Notes on a minibinder for a DUF6378 domain-containing protein

The target is a DUF6378 domain-containing protein, and the binder is a minibinder of 74 residues.

Target sequence: MPAPDYLRRAAEIMEERGKQYDKPEGERSMGKCVAAFNIVTGRDLTEADGWLLLQILKDVRQWQRPGFHLDSAEDCIAYAALKAEAKQREAACNAR

Starting binder sequence: MEFNFDNLSPEQKKKLFELLSELLSDKNSYGGEDSIRLLFVLLGLYAGYSPEETIEKIVFFFRRFFNVKDFRIQ

The predicted pose of the binder on its target:
């Protein structure tokens, strides 16, 4: 599959699986995940850190198994987009 | 290192309950299931717990501080 098609597939997967409503002002699941972790541990992970970790785990899965795992490749790309979105939002909050 | 939920303020306990309840009830958003798994993996790594022990601590939190008798994690 040509490389641009992976970008299109990642966008399609996010739309299909993400049709469950996320409130416009609500947190994504990763935002809730890192917030819970930080409360329990006293750490300060960001949502972008969480998406980065998931992206890394998808690549680890791809490299640890024989053959090619399409889902891991597509999720890695989608998580990179979510990471970029979170990082941009976090930088805007820190711009003061 | 162990989780010590007793050291959390009432506001922190309430927020943690809300976050966990929302995460566990709304797994269908994109990346939601992976995010929940990441949370438990990270908590287990932080404390040195197995996944089963991490689940037990979270179930204990719900039962101990919010009286949720039938709470379960898959």
């Amino acid at each position: 599959m040509p490389a641009p098609d992976y970008l299109r597939r990642a966008a399609e997967i996010m739309e299909e699986r993400g049709k469950q409503y996320d409130k416009p002002e609500g947190e994504r699941s990763m935002g809730k995940c890192v917030a819970a972790f930080n409360i329990v541990t006293g750490r300060d992970l960001t949502e972008a850190d969480g998406w980065l970790l998931l992206q890394i785990l998808k690549d680890v899965r791809q490299w640890q198994r024989p053959g090619f795992h399409l889902d891991s490749a597509e999720d890695c790309i989608a998580y990179a987009a979510l990471k970029a979105e979170a990082k941009q939002r976090e930088a805007a909050c820190n711009a003061r | 290192m162990e989780f010590n939920f007793d050291n959390l303020s009432p506001e922190q306990k309430k927020k943690l309950f809300e976050l966990l309840s929302e995460l566990l009830s709304d797994k269908n958003s994109y990346g939601g299931e992976d995010s929940i798994r990441l949370l438990f993996v990270l908590l287990g790594l932080y404390a040195g717990y197995s996944p089963e022990e991490t689940i037990e601590k979270i179930v204990f939190f719900f039962r101990r501080f919010f009286n949720v008798k039938d709470f379960r994690i898959q």

Every structure and every effect on binding described here was computed by a prediction model, and none was measured in a laboratory.

The first design made four changes to the starting binder, which was the working design at that point: E22D in the first helix, and G31E, E33R and S35I in the second. According to the prediction, the quadruple variant bound the target better than the working design. At position 35, the binder's serine had touched Ser29 and Met30 of the target; isoleucine kept both and added Cys33. Glu31 now lay against the target's Trp51, which glycine had hardly reached. Asp22 kept the salt bridge to the target's Lys32 that glutamate had made, and position 33 had no steady contact either way. The greasy isoleucine probably suited Met30 and Cys33 better than serine did, but four changes came together and none can be credited alone. All four were carried forward.

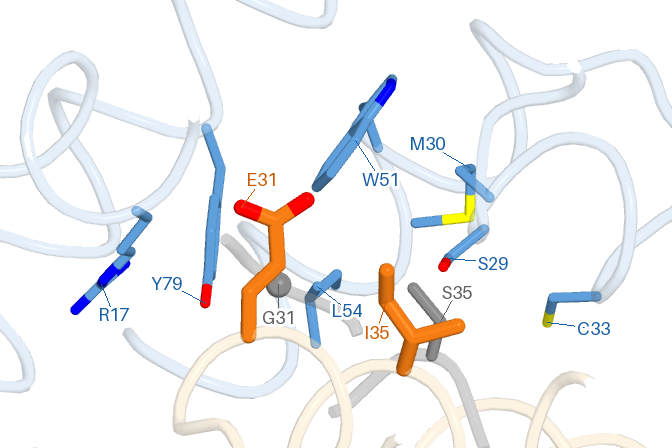
The changes S35I and G31E, with the old side chains in gray, the new ones in orange and target residues including Met30, Cys33 and Trp51 in blue. Only one of the repeated predictions is pictured each time, with dashes for its possible hydrogen bonds; the description keeps to bonds found in a majority of the models.

The next design combined F5T in the binder's opening loop, L16M in the first helix and E31H in the second. The triple variant looked like a far worse binder than the working design. Before the changes, Phe5 rested on the target's Val40, Leu16 covered Ala36, Ile39 and Val40, and Glu31 lay against Trp51. Afterwards the model gave no placement firm enough for contacts to be read. One possible reason is that threonine offers much less greasy surface than phenylalanine, but the three changes cannot be separated. The working design stayed as it was.

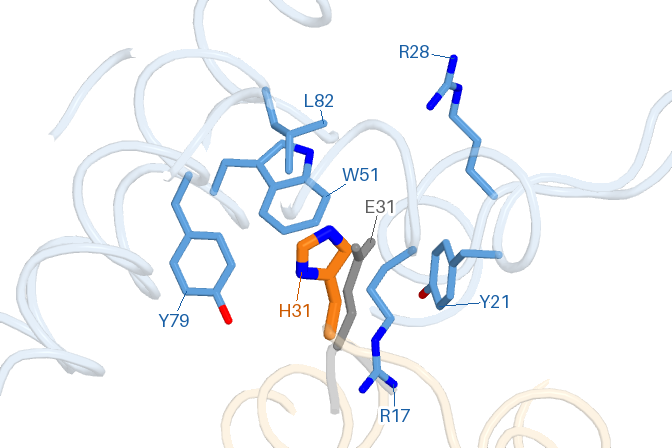
The change E31H, shown with target residues including Arg17, Tyr21, Trp51 and Tyr79.

Then came L19F in the first helix, with R37L and L43Y in the second. With these three changes, the association of the binder with the target seemed to deteriorate sharply. Leu19 had been packed against the target's Lys32, Ala35 and Ala36, and Leu43 against Phe37 and Val40, while Arg37 sat near the target's Arg61, a meeting of like charges. The variant's position on the target was too uncertain to show what replaced these contacts. The larger aromatic rings may have been too bulky for places that leucine had filled, though the blame cannot be assigned to one change. The set was dropped.

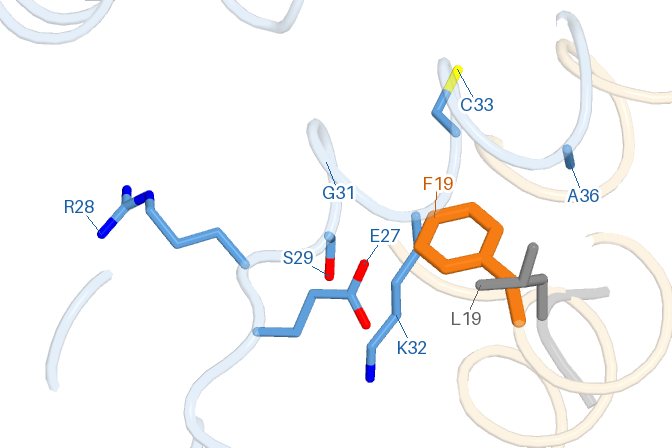
The change L19F, with the variant laid onto the earlier design's pose, near target residues including Lys32, Cys33 and Ala36.

The following design made a single change, I35Q, in the second helix. According to the prediction, the I35Q variant bound the target worse than the working design. Glutamine still touched the target's Ser29 and Met30, and it gained hydrogen bonds to Ser29 and to the backbone of Met30. It lost Cys33, however, and nearby the binder's Glu31 let go of Trp51. The likely lesson is that new hydrogen bonds did not make up for swapping a greasy side chain for a polar one here. Isoleucine was kept.

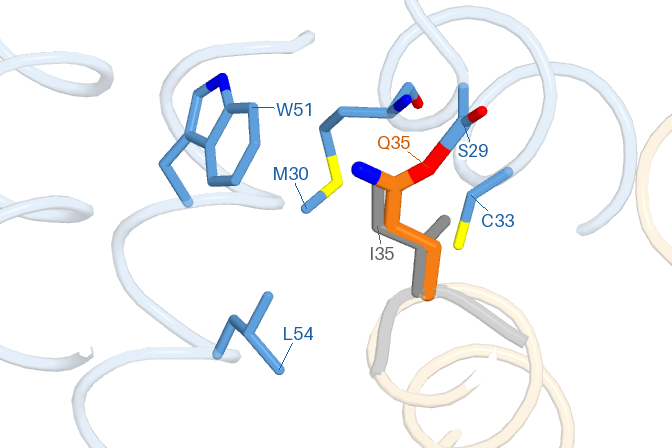
The change I35Q, shown with Ser29, Met30, Cys33, Trp51 and Leu54 of the target.

Next, K15R was tried alone in the first helix. The K15R variant looked like neither a better nor a worse binder than the working design. Lysine had lain against the target's Ile39; arginine did the same and also formed a salt bridge with the target's Glu27. Since both side chains are long and positively charged, a similar result is reasonable, and the extra salt bridge appeared to count for little. The working design kept its lysine.

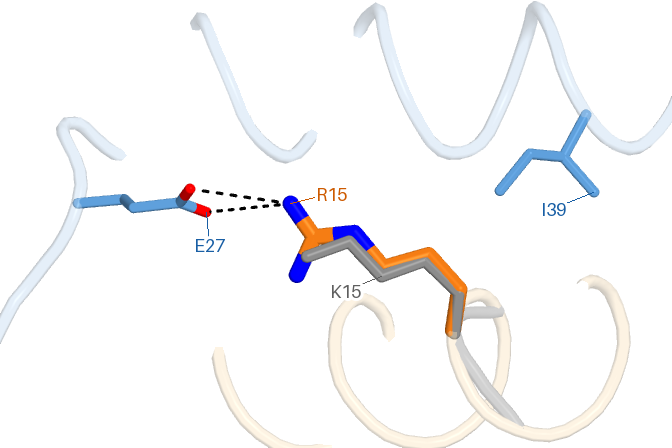
The change K15R, shown with Glu27 and Ile39 of the target.

A single change in the first helix, L20N, followed. With L20N, the association of the binder with the target seemed to deteriorate sharply. The contacts do not explain this, because Leu20 had only grazed the target's Ala36, and no dependable placement was predicted for the variant. A plausible inference is that this leucine helps hold the binder's own fold together, a job for which polar asparagine is poorly suited. Leucine stayed.

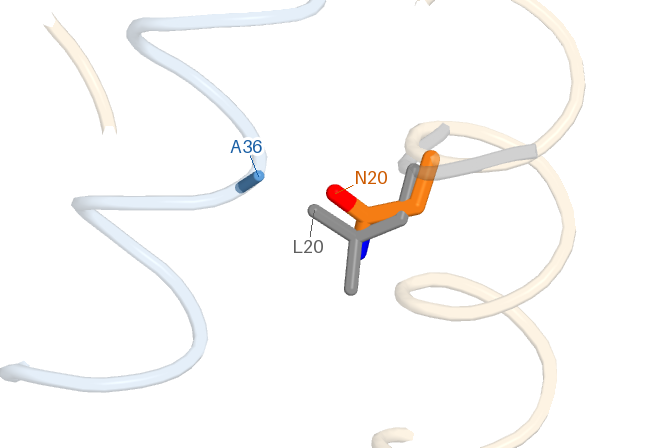
The change L20N, shown with Ala36 of the target.

The next design joined D26E in the first helix with Y30H and A47F in the second. According to the prediction, this triple variant bound the target better than the working design. Asp26 had come only lightly near the target's Ser29, whereas Glu26 made a hydrogen bond to Ser29 and a salt bridge with Lys32. His30 kept the hydrogen bond to the target's Asp75 but gave up the tyrosine's packing on Arg17. Phe47 now covered Val40 and Thr41, where alanine had made no steady contact, while the binder's Phe5 lost its hold on Val40. The longer acidic side chain and the added aromatic surface may both have helped, but their shares are unknown. All three changes entered the working design.

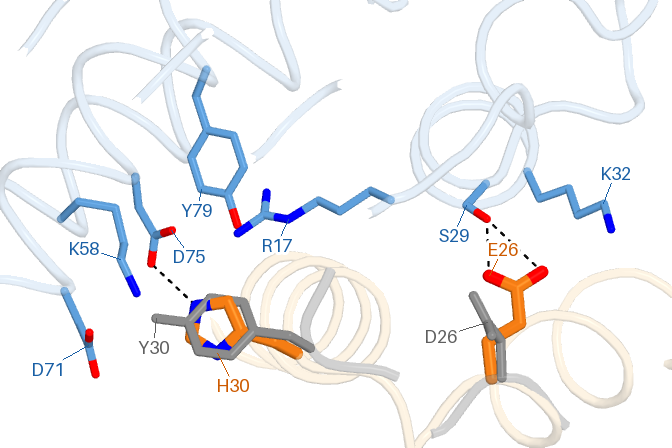
The changes Y30H and D26E, shown with target residues including Arg17, Ser29, Lys32 and Asp75.

K15R was then tried again, now on the improved background. The K15R variant looked like neither a better nor a worse binder than the working design. Both lysine and arginine packed against the target's Ile39, and this time no salt bridge to Glu27 appeared. The swap kept both charge and contact, which probably accounts for the small effect. Lysine remained in place.

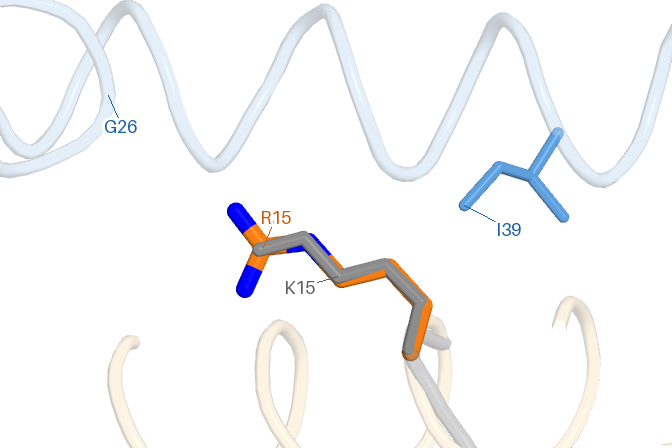
The change K15R, shown with Gly26 and Ile39 of the target.

Another single change, E31K, reversed the charge at a position in the second helix. With E31K, the association of the binder with the target seemed to hold. That is surprising from the contacts alone. Glu31 had a salt bridge with the target's Arg17, hydrogen bonds to Gln20 and Tyr21, and packing on Tyr21 and Trp51. Lys31 sat near Arg17 with the same charge, touching only Arg17 and Tyr21. The inference is that the polar contacts of Glu31 added little to the predicted binding. The change was not carried forward.

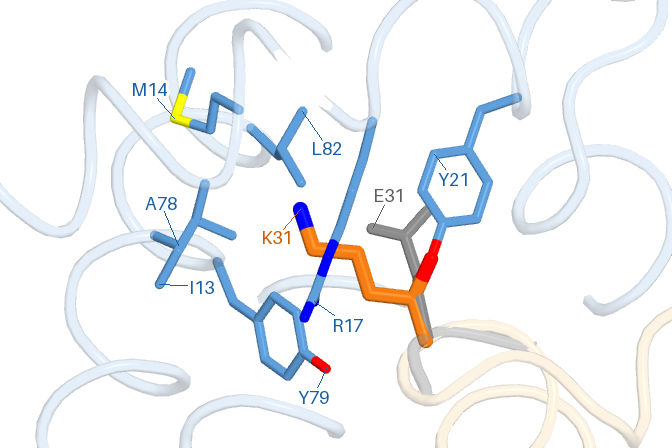
The change E31K, shown with target residues including Arg17, Tyr21 and Tyr79.

The next design brought together K15R and L19S in the first helix and L42K in the second. According to the prediction, the triple variant bound the target far worse than the working design. Ser19 kept contact with the target's Lys32 but lost Ala35 and Ala36. Lys42 still lay against Phe37 and Leu53, as leucine had, and Arg15 only skimmed Ile39. K15R had made little difference alone, so suspicion falls on the other two changes, each of which replaced a greasy leucine with a polar or charged side chain. Which mattered more cannot be told. The working design was unchanged.

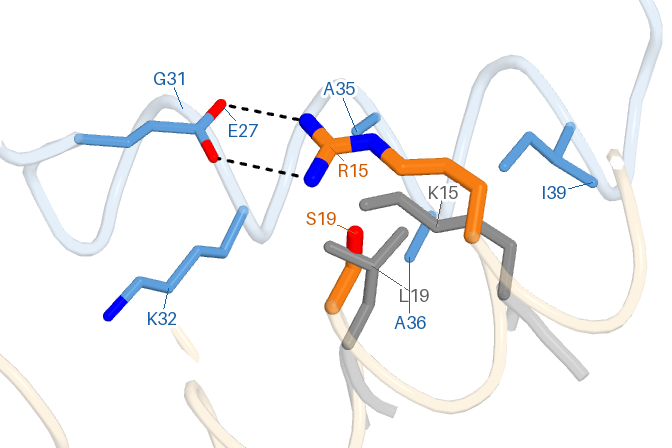
The changes L19S and K15R, shown with target residues including Lys32, Ala35, Ala36 and Ile39.

Four changes were then made together: L16V and L23D in the first helix, D34W and L38M in the second. The quadruple variant looked like a far worse binder than the working design. Leu16 had covered the target's Ala36 and Val40, Leu23 had touched Ser29, Lys32 and Cys33, and Leu38 had reached Met30, Gly50, Leu53, Leu54 and Leu57. Asp34 had held a salt bridge with Lys58 and a hydrogen bond to Tyr79. No trustworthy arrangement of the variant emerged to compare with this. Losing a greasy side chain at 23 and a negative charge at 34 may have hurt, but nothing isolates either. The set was set aside.

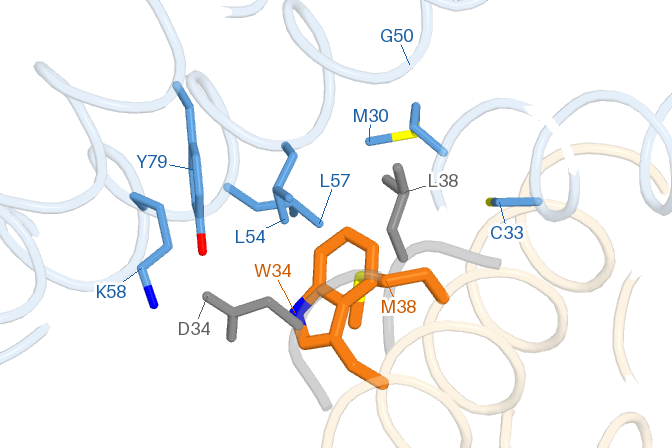
The changes D34W and L38M, with the variant laid onto the earlier design's pose, near target residues including Met30, Leu54, Lys58 and Tyr79.

Position 31 was changed once more, this time by E31N alone. With E31N, the association of the binder with the target seemed to hold. Asparagine gave up the salt bridge with the target's Arg17 and the packing on Tyr21 and Trp51, but made hydrogen bonds to Arg17 and Tyr79. Like lysine, this uncharged side chain was tolerated, which suggests that position 31 has no strict demand for charge. Glutamate stayed in the working design.

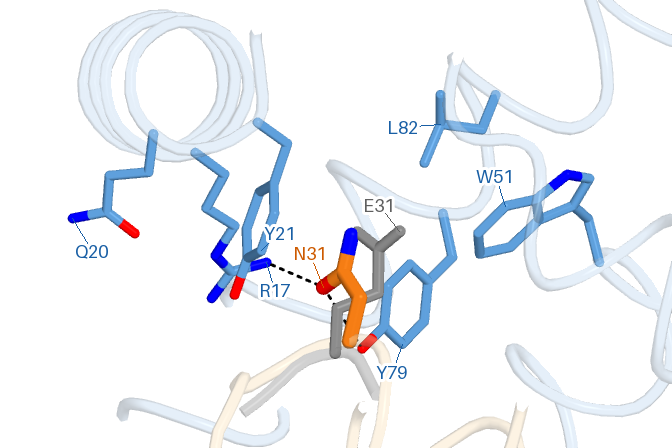
The change E31N, shown with target residues including Arg17, Tyr21, Trp51 and Tyr79.

The next design made one change in the opening loop, F3M. According to the prediction, the F3M variant bound the target better than the working design. The contacts give no clear reason, because phenylalanine and methionine both packed against the target's Val40. Both are greasy, so the character of the contact was preserved; methionine's greater flexibility might have helped it settle, but that is only a guess. Met3 was carried forward.

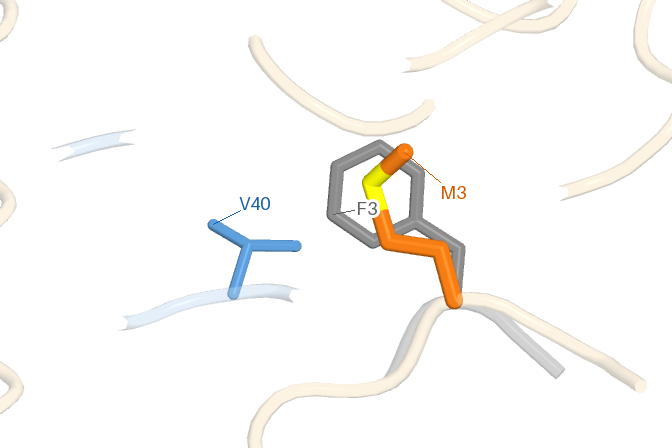
The change F3M, shown with Val40 of the target.

Then Q12F in the first helix was combined with E31I and D34R in the second. This triple variant looked like a worse binder than the working design. Asp34 had formed a salt bridge with the target's Lys58 and a hydrogen bond to Tyr79, although it sat near the like-charged Asp75. Arg34 kept the bond to Tyr79 and paired with Asp75, but now lay close to two positive residues, Arg17 and Lys58. Ile31 packed on Trp51 and Tyr79, and Phe12 barely met Ile39, just as glutamine had. The repulsion around Arg34 is a likely contributor, though not a proven one, since the changes came together. None was kept.

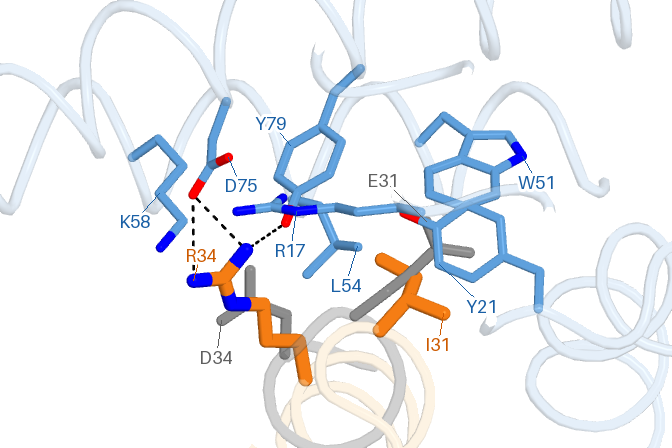
The changes D34R and E31I, shown with target residues including Arg17, Trp51, Lys58, Asp75 and Tyr79.

A very small change followed in the first helix, L16I. With L16I, the association of the binder with the target seemed to deteriorate. Yet isoleucine touched the same target residues as leucine, Ala36, Ile39 and Val40, and the binder's Gln12 even gained contact with Ile39. The contact list therefore does not explain the loss. The two side chains have the same atoms but branch at different points, so shape may be what mattered. Leucine was retained.

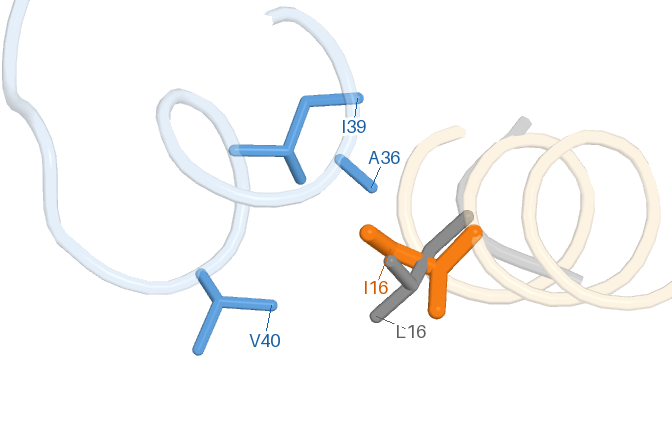
The change L16I, shown with Ala36, Ile39 and Val40 of the target.

The next design made four changes: L19W and D22Q in the first helix, L39M and Y46Q in the second. According to the prediction, the quadruple variant bound the target far worse than the working design. Leu19 had packed on the target's Lys32, Ala35 and Ala36, Leu39 on Cys33, Ala36 and Phe37, and Tyr46 on Phe37, Thr41 and Arg43, while Asp22 had a salt bridge with Lys32. The variant could not be positioned with any certainty. Glutamine's lack of charge would cost the pairing with Lys32, and that may be part of the answer, but the four effects remain tangled. The working design stood.

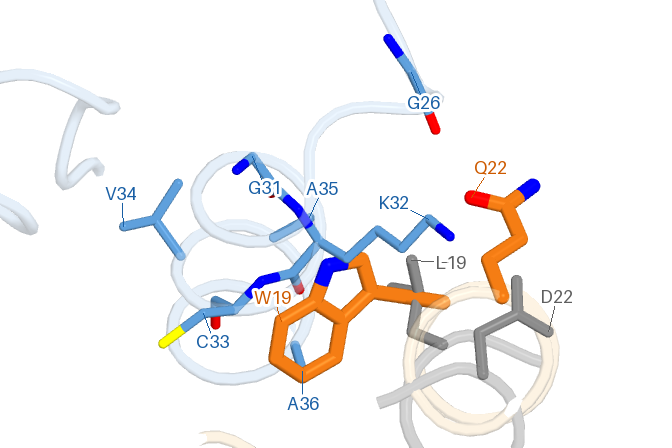
The changes L19W and D22Q, with the variant laid onto the earlier design's pose, near target residues including Lys32, Ala35 and Ala36.

K15R was tested once again, now with Met3 present. The K15R variant looked like neither a better nor a worse binder than the working design. Arginine rested on the target's Ile39 as lysine had. With charge and contact both preserved, there was little reason to expect a difference. Lysine was kept.

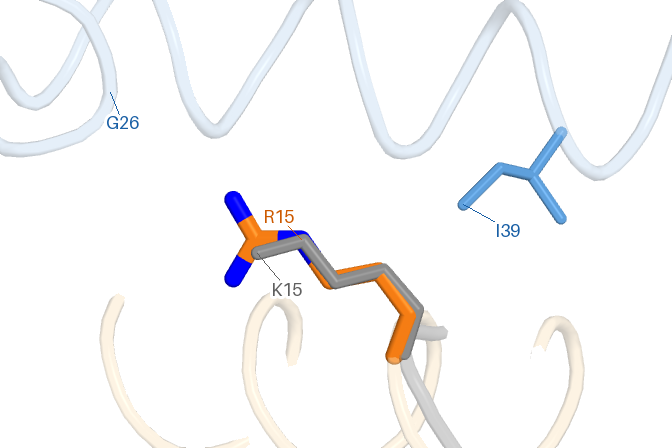
The change K15R, shown with Gly26 and Ile39 of the target.

The best design overall was therefore the one that gained F3M, on top of E22D, G31E, E33R, S35I, D26E, Y30H and A47F. It was predicted to bind far better than the starting binder, with a confidently modelled interface.

Final binder sequence: MEMNFDNLSPEQKKKLFELLSDLLSEKNSHEGRDIIRLLFVLLGLYFGYSPEETIEKIVFFFRRFFNVKDFRIQ

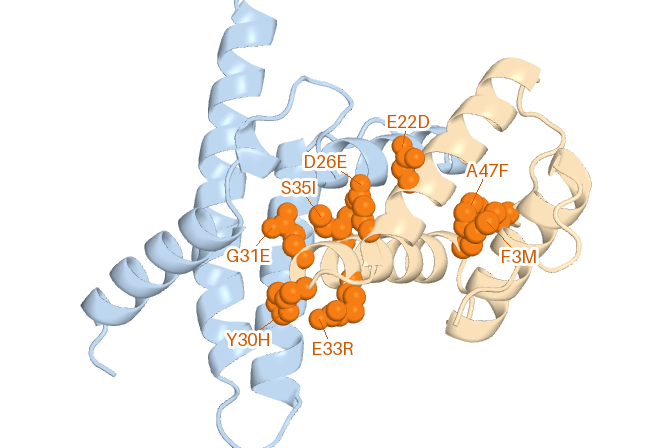
The whole final complex, with the target in pale blue, the binder in pale orange and the side chains that differ from the start as orange spheres.

What this target wants, as far as the predictions can say, is a greasy core with acidic side chains placed around it. In the binder's first helix, Leu16, Leu19 and Leu23 cover a strip of the target running from Ser29 to Val40. In the second, Ile35, Leu38, Leu39, Leu42 and Leu43 meet Met30, Cys33, Phe37, Leu53 and Leu54. The predictions favor keeping these greasy. The clearest evidence is at 35, where glutamine alone was worse, and at 16, where even isoleucine was worse. At 19, phenylalanine, serine and tryptophan all appeared in far weaker designs, but always with other changes. Leu20 should also stay, although it hardly touches the target.

Acidic side chains suit the neighborhood of the target's Lys32, where Asp22 and Glu26 sit, and Lys58, where Asp34 sits. Arginine at 34 is best avoided, with the caution that it was only tried in company. Position 31 is forgiving, since lysine and asparagine each did about as well as glutamate, and at position 15 lysine and arginine are interchangeable. Near Val40, the predictions favor methionine at 3, and phenylalanine at 47 came in with a set that helped.